Biochemist: The target is the cell division protein ZapA from Flavobacteriales: METIRLNIAGREYPLRAPASEVENLRRAAATINDQFDAFKAQFNAEDPVDLLAMTALHLATRGQPKDQDKAASTEHIPEATRERMAEISTHLKHLLEV

The starting binder is a nanobody, numbered sequentially along its chain: QVQLQESGGGLVQPGGSLRLSCAASGFDIKYDYMSWVRQAPGEGREWVSSINSSGSFTWYADSVKGRFTIARDNVKNTLYLLMDSLKSDDTAVYYCAKTYSSYGDGPVEYWGQGTQVTVSS

Modelled complex:
């Protein structure tokens, strides 16, 4: 167990974590701060609580919907929507390969 | 042991250019805000510029905006300040710093050793 100091939204947070998790925690804090700065620039917002709430919502909605989508079943997805999703996935794969 | 070592300072004529480098050791800068702060003779420290961990956002003091460019190379673990259109008012010791935010009003976790920039005819 190590004590680390994370900077999130301009505040310092001491945490205790296993040495194996320190890199992941630092990367997570950096991801939060990058999104926080992007929202601050985009919305000209000054309240750090509002900015953190927006950041948390954004990151949480990017959470593991893919891992849980097989439980959601494609039976309720209209055919046109499934085709559109496949087109978007194909275009993203092509763009990432270039 | 954490160390920030600046280089690239020197004497330059007004209107000239310099590139400052700051090599970091003992920690990986890729997760941190990094900043340049300067101190002119007989003055307090003045925040110059900051850059976020990814480099996607940069911030500049009004006194240097449009003339200075901050950059980072996370692979080389190095911070840069490209200074163009230098003026005598830019004469100072320039410090690299690990900071908590994009603003110069917060605490500095680590300071570099400083490099002297002198602008005179």
């Amino acid at each position: 167990m190590e004590t680390i100091r994370l900077n999130i939204a301009g505040r310092e947070y001491p945490l205790r974590a296993p040495a194996s998790e320190v890199e992941n925690l630092r990367r997570a804090a950096a991801t939060i701060n990058d999104q926080f700065d992007a929202f601050k620039a985009q919305f000209n917002a000054e309240d750090p609580v509002d900015l953190l709430a927006m950041t948390a919502l954004h990151l949480a909605t990017r959470g593991q919907p893919k891992d849980q989508d097989k439980a959601a079943s494609t039976e309720h997805i209209p055919e046109a929507t499934r085709e559109r999703m496949a087109e978007i996935s194909t275009h993203l794969k092509h763009l990432l390969e270039v | 042991q954490v160390q920030l070592q600046e280089s690239g300072g020197g004497l330059v004529q007004p209107g000239g250019s310099l590139r400052l480098s700051c090599a970091a050791s003992g920690f990986d800068i890729k997760y941190d805000y990094m900043s340049w702060v300067r101190q002119a003779p007989g003055e307090g420290r003045e925040w110059v510029s900051s850059i976020n961990s990814s480099g996607s956002f940069t911030w500049y003091a009004d006194s240097v905006k449009g003339r200075f460019t901050i950059a980072r190379d996370n692979v080389k673990n190095t911070l840069y300040l490209l200074m163009d259109s230098l003026k005598s008012d830019d004469t100072a010791v320039y410090y690299c710093a690990k900071t908590y935010s994009s603003y110069g009003d917060g605490p500095v976790e680590y300071w570099g050793q400083g490099t002297q920039v002198t602008v005179s005819s």

Where do they meet?

Structural biologist: Mostly along a helical stretch of ZapA. The binder's CDR1 lies against target residues from E23 to D37, and CDR2 covers target D34 to A41. CDR3 reaches target N7 and E12, on strands. All structures here, and all gains or losses, are computed rather than measured.

Biochemist: The first mutant has the binder swaps F57V and P107R. F57 in CDR2 rests against target D37, A38 and A41, while P107 in CDR3 has no lasting contact. What happens?

Structural biologist: Computed binding goes up, making this the parent sequence, on which further swaps are built. V57 touches only target D37, and binder Y100 stops packing against target N7, but R107 forms a salt bridge with target E12. That charge pair may outweigh the lost packing, though neither swap is tested alone.

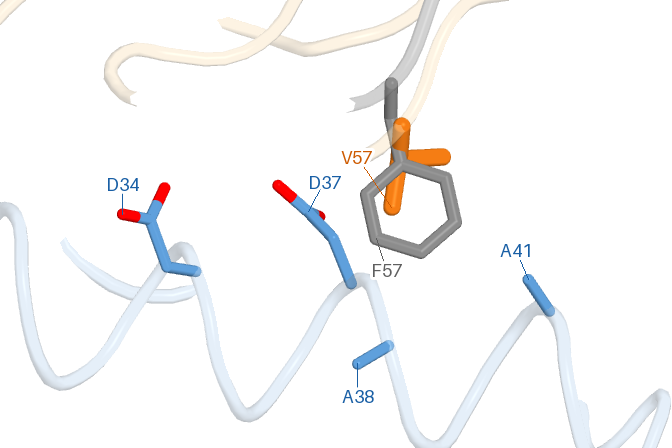
F57V beside target D34, D37, A38 and A41, with the old side chain gray, the new one orange and target residues blue. Only one of the repeated predictions is pictured each time, with dashes for its possible hydrogen bonds; the description keeps to bonds found in a majority of the models.

Biochemist: What about S54N with Y100T? S54 in CDR2 hydrogen-bonds to target D34. Y100 in CDR3 has a backbone hydrogen bond to target N7 and leans on E12.

Structural biologist: This mutant comes out ahead in the prediction and becomes the parent sequence. The binder shifts, and T100 lies against target N7. N54 keeps the bond to target D34 and adds packing, while both it and binder S53 gain backbone hydrogen bonds there. The longer amide may help engage that aspartate more fully.

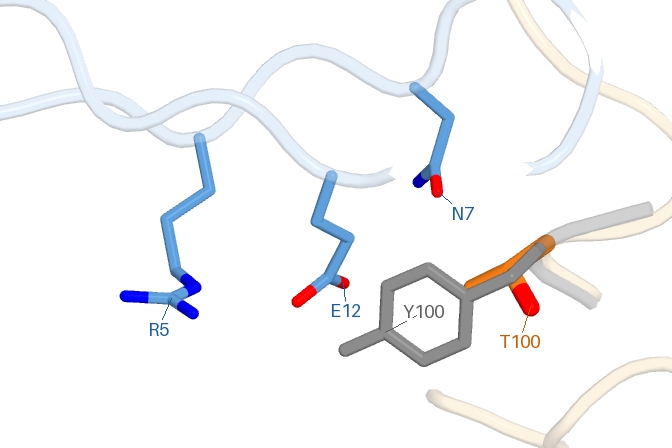
Y100T with target R5, N7 and E12.

Biochemist: Next come N54S, V57F, Y103F and R107G. N54 holds target D34, V57 touches target D37, Y103 in CDR3 grazes target K40, and R107 pairs with target E12.

Structural biologist: The mutant underperforms badly in silico. F57 regains target A38 and A41, F103 still grazes target K40, and binder N52 bonds to target D34 in a shifted pose. However, the salt bridge and the backbone bonds to D34 disappear, and the extra aromatic packing apparently cannot replace them.

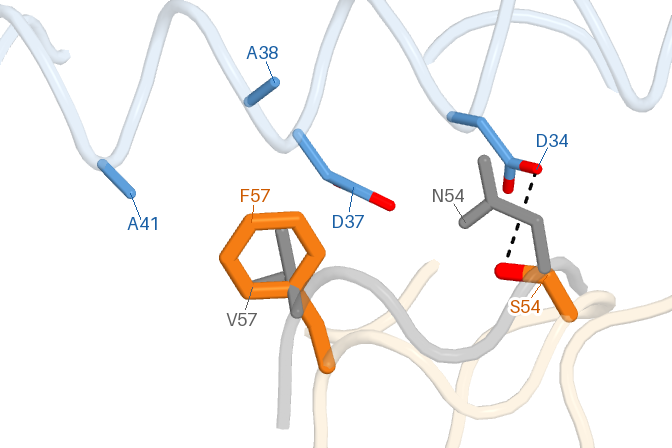
V57F and N54S with target D34, D37, A38 and A41.

Biochemist: And Y31W with Y33H, in CDR1? Y31 lies across target E23, R26, R27 and A30, hydrogen-bonding to E23. Y33 sits against target N33 and D37, bonding to D37.

Structural biologist: Computed binding goes down sharply. The pose moves, W31 loses target A30 and the bond to E23, and H33 keeps target D37 but loses N33. Tyrosine probably suits both spots because its ring covers the helix while its hydroxyl reaches a carboxylate.

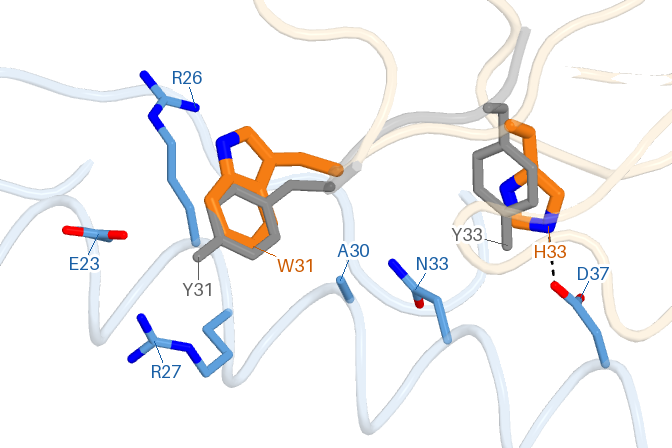
Y31W and Y33H with target E23, R26, R27, A30, N33 and D37.

Biochemist: How about D28S in CDR1, with S101G, Y103G and G106A in CDR3? Y103 brushes target K40, and the others have no stable contact in this parent sequence.

Structural biologist: The set is predicted to be helpful, giving a new parent sequence. None of the new residues holds the target, although binder V57 now reaches target A41. The contacts explain little here. Perhaps the glycines let CDR3 settle differently.

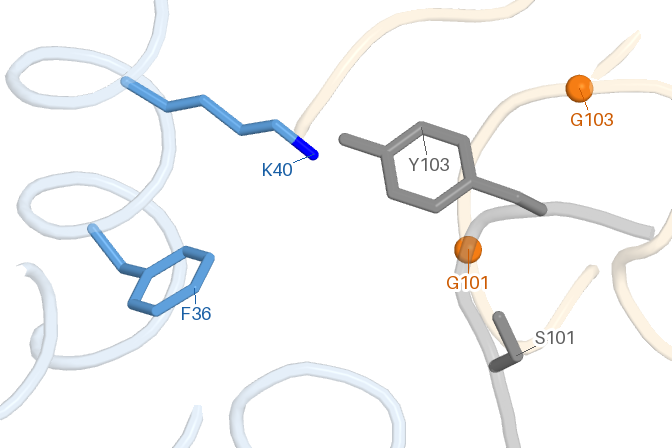
Y103G and S101G with target F36 and K40.

Biochemist: Take N52R with T100Y. N52 in CDR2 only skims target D34 and D37, and T100 now has a backbone hydrogen bond to target N7.

Structural biologist: That mutant is far less likely to bind, by the model. It has no reliable placement, so its contacts are unknown. Arginine might seem suited to those aspartates, but its length could disturb the neighboring CDR2 bonds.

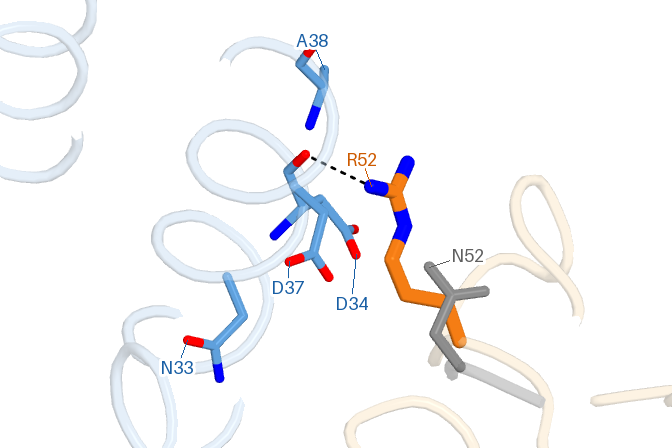
N52R with target N33, D34, D37 and A38.

Biochemist: What of D32L with N52G? D32 in CDR1 pairs with target R26 in the starting binder but has no firm partner now, and N52 is at the fringe of target D34 and D37.

Structural biologist: It falls far behind in the prediction, without a dependable pose. Both old residues may support loop shape despite their sparse contacts, a role that greasy leucine or flexible glycine might not fill.

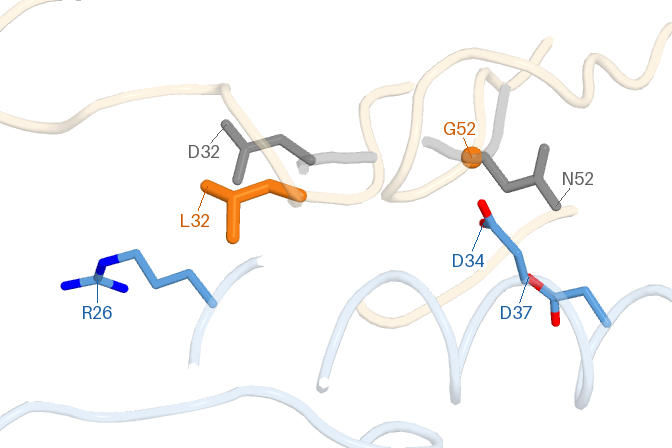
N52G and D32L with target R26, D34 and D37.

Biochemist: Suppose those same residues, with little direct contact, change by D32E and N52Y?

Structural biologist: Computed binding drops steeply, and the binder's position is uncertain. Keeping the negative charge at 32 is not enough in this pairing, so side-chain size at either position may matter.

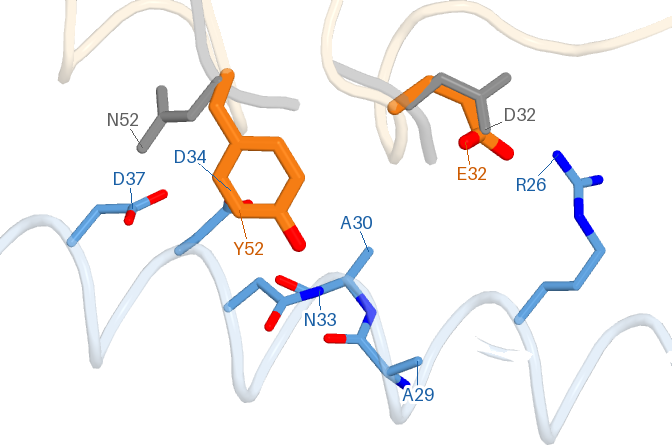
N52Y and D32E, overlaid on the parent's pose, with target R26, A30, N33, D34 and D37.

Biochemist: Consider S28Y, Y31V, N54I and R107G. S28 has no regular partner, Y31 spans target E23 to A30, N54 bonds to target D34, and R107 bridges to target E12 near the like-charged R5.

Structural biologist: Together they are predicted to be very harmful, and no convincing complex emerges. Valine, isoleucine and glycine cannot make the old side chains' polar bonds, which probably weakens all three loops' hold at once.

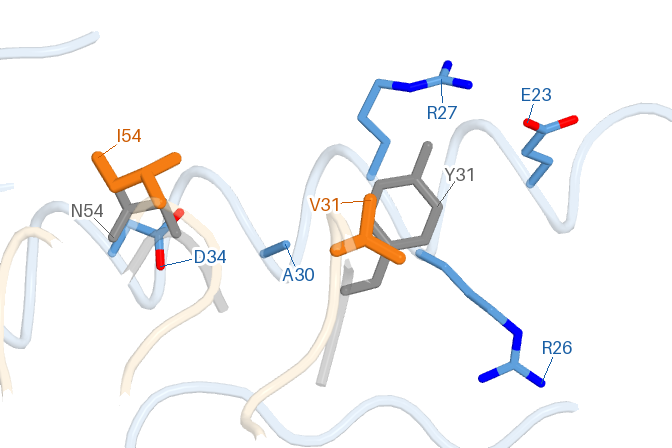
Y31V and N54I with target E23, R26, R27, A30 and D34.

Biochemist: And Y31F, N52S, S53T and V57N? Y31 bonds to target E23, N52 skims target D34 and D37, S53 in CDR2 bonds to D34, and V57 rests on target D37 and A41.

Structural biologist: This mutant underperforms heavily in silico and cannot be placed with confidence. Even conservative swaps alter chemistry: F31 lacks the bonding hydroxyl, and T53 adds a methyl. N57 also puts a polar group where valine meets alanine. Any of the four could contribute.

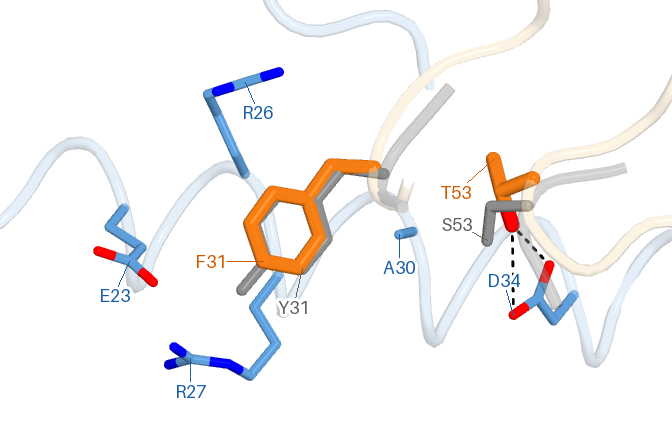
Y31F and S53T with target E23, R26, R27, A30 and D34.

Biochemist: What do Y31D, Y33N, N54R and T100F do? The tyrosines cover the helix and bond to target E23 and D37, N54 holds target D34, and T100 bonds to target N7.

Structural biologist: They send computed binding far down, leaving the pose unresolved. D31 and R54 could in principle meet opposite charges, but that presumably cannot offset losing both rings and the amide.

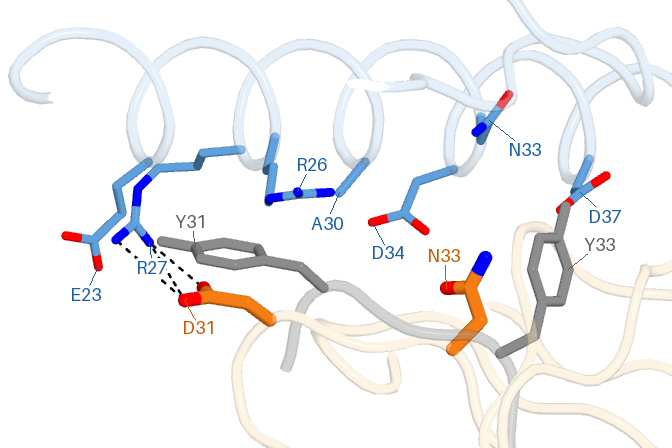
Y31D and Y33N with target E23, R26, R27, A30, N33 and D37.

Biochemist: How does S53M with V57Y fare? S53 hydrogen-bonds to target D34, and V57 touches target D37 and A41.

Structural biologist: It comes out well behind in the prediction. M53 lies against target A30, N33 and D34, keeping the backbone bond but losing the side-chain one, and Y57 adds target A38. Despite wider contact, the lost hydroxyl or the added bulk seems costly.

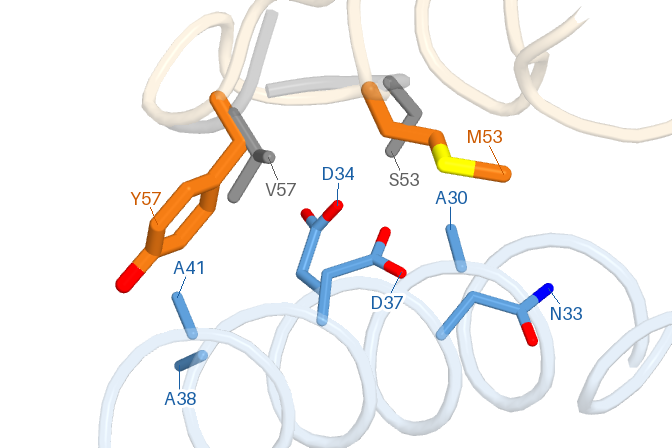
V57Y and S53M with target A30, N33, D34, D37, A38 and A41.

Biochemist: And N52Y with V57F? N52 lightly brushes target D34 and D37, while V57 sits on target D37 and A41.

Structural biologist: By the model, binding is much less likely, and no pose is trustworthy. F57 is compatible with a defined pose in the starting binder, so suspicion falls more on Y52, or on crowding between the two rings.

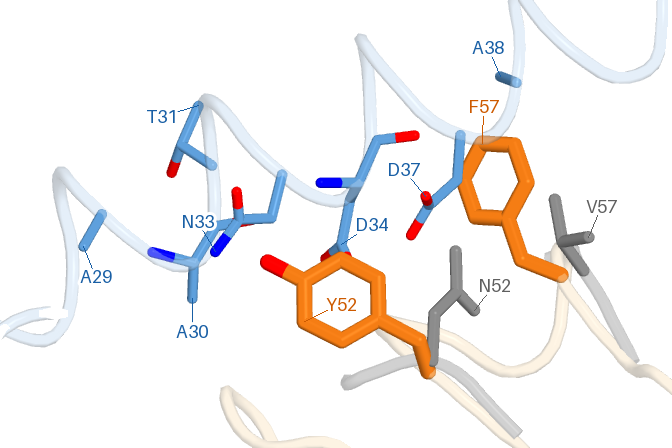
N52Y and V57F, overlaid on the parent's pose, with target A30, N33, D34, D37 and A38.

Biochemist: Now N54S, T100Y, S102G and R107S. N54 engages target D34, T100 target N7 and R107 target E12, while S102 in CDR3 has no persistent contact.

Structural biologist: Computed binding falls a long way. Y100 keeps the backbone bond and spreads over target R5, N7 and E12, but S107 hardly reaches E12. The backbone bonds to target D34 vanish, as does binder V57's contact with target A41. Again, aromatic packing seems a poor trade for the salt bridge and hydrogen bonds.

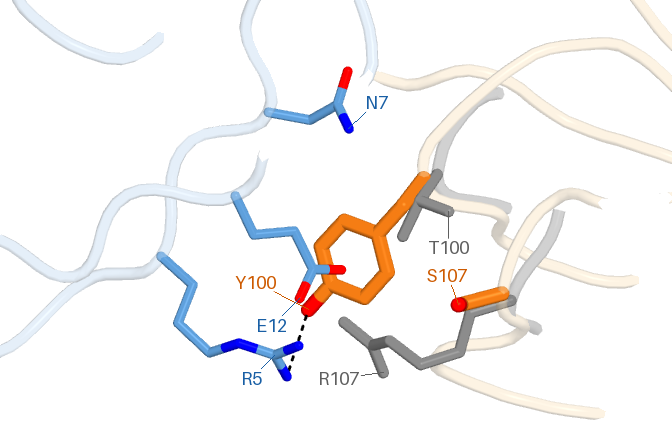
T100Y and R107S with target R5, N7 and E12.

Biochemist: What about Y31K with S53N? Y31 covers target E23, R26, R27 and A30, and S53 bonds to target D34.

Structural biologist: The pair is predicted to be strongly harmful, with no clear binding position. Lysine could pair with target E23, but it lacks the ring and would sit near two arginines. Asparagine may also be too large at 53.

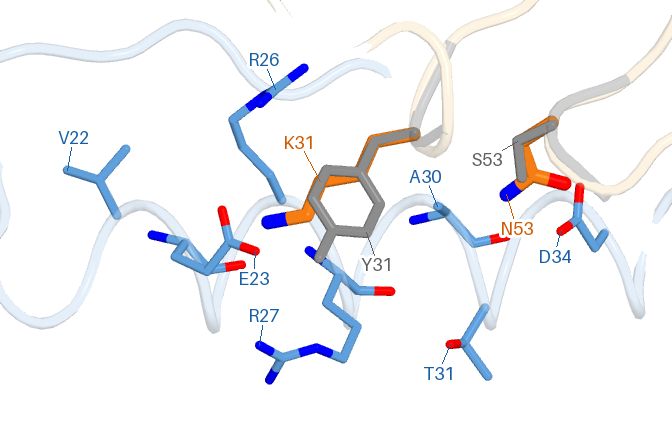
Y31K and S53N, overlaid on the parent's pose, with target E23, R26, R27, A30 and D34.

Biochemist: And S28G with Y33H? S28 has no settled contact, while Y33 rests on target N33 and D37 and bonds to D37.

Structural biologist: It underperforms by a wide margin in silico. H33 keeps the hydrogen bond but loses the packing. Binder V57 also leaves target A41, and binder T100 loses its bond to target N7. The smaller ring is the likelier cause, though glycine at 28 could loosen CDR1.

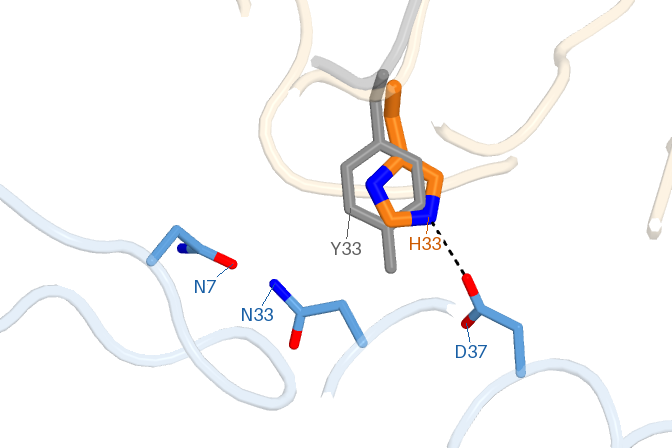
Y33H with target N7, N33 and D37.

Biochemist: Which design is best overall?

Structural biologist: The parent sequence carrying D28S, S54N, F57V, Y100T, S101G, Y103G, G106A and P107R. It far outperforms the starting binder in silico, with a confidently predicted interface.

Its sequence is: QVQLQESGGGLVQPGGSLRLSCAASGFSIKYDYMSWVRQAPGEGREWVSSINSNGSVTWYADSVKGRFTIARDNVKNTLYLLMDSLKSDDTAVYYCAKTTGSGGDARVEYWGQGTQVTVSS

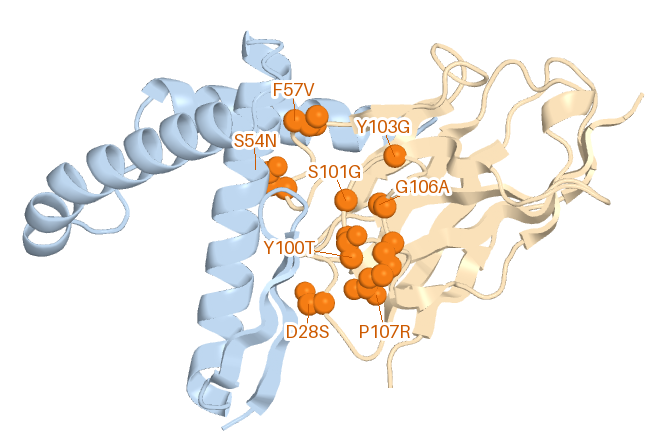
The whole final complex, with the target pale blue, the binder pale orange and side chains that differ from the start as orange spheres.

Biochemist: So what does this target want from a binder?

Structural biologist: The predictions favor a well-fitted partner for each acidic residue at the site. Binder tyrosines at 31 and 33 cover the helix and bond to target E23 and D37. Small polar side chains, binder S53 and N54, hold target D34. Binder V57 and W59 rest against target D37, with the compact valine also reaching A41. On the strands, binder T100 makes a backbone bond to target N7, and binder R107 pairs with target E12.

They disfavor mutants that replace those tyrosines, enlarge binder positions 53 and 57, or give up the bonds to target D34 and E12. Every mutant replacing binder N52 also falls far behind, despite its slight contact. Since the swaps come in groups, these individual roles are inferences, but the predictions favor preserving the polar bonds over adding bulk for more contact.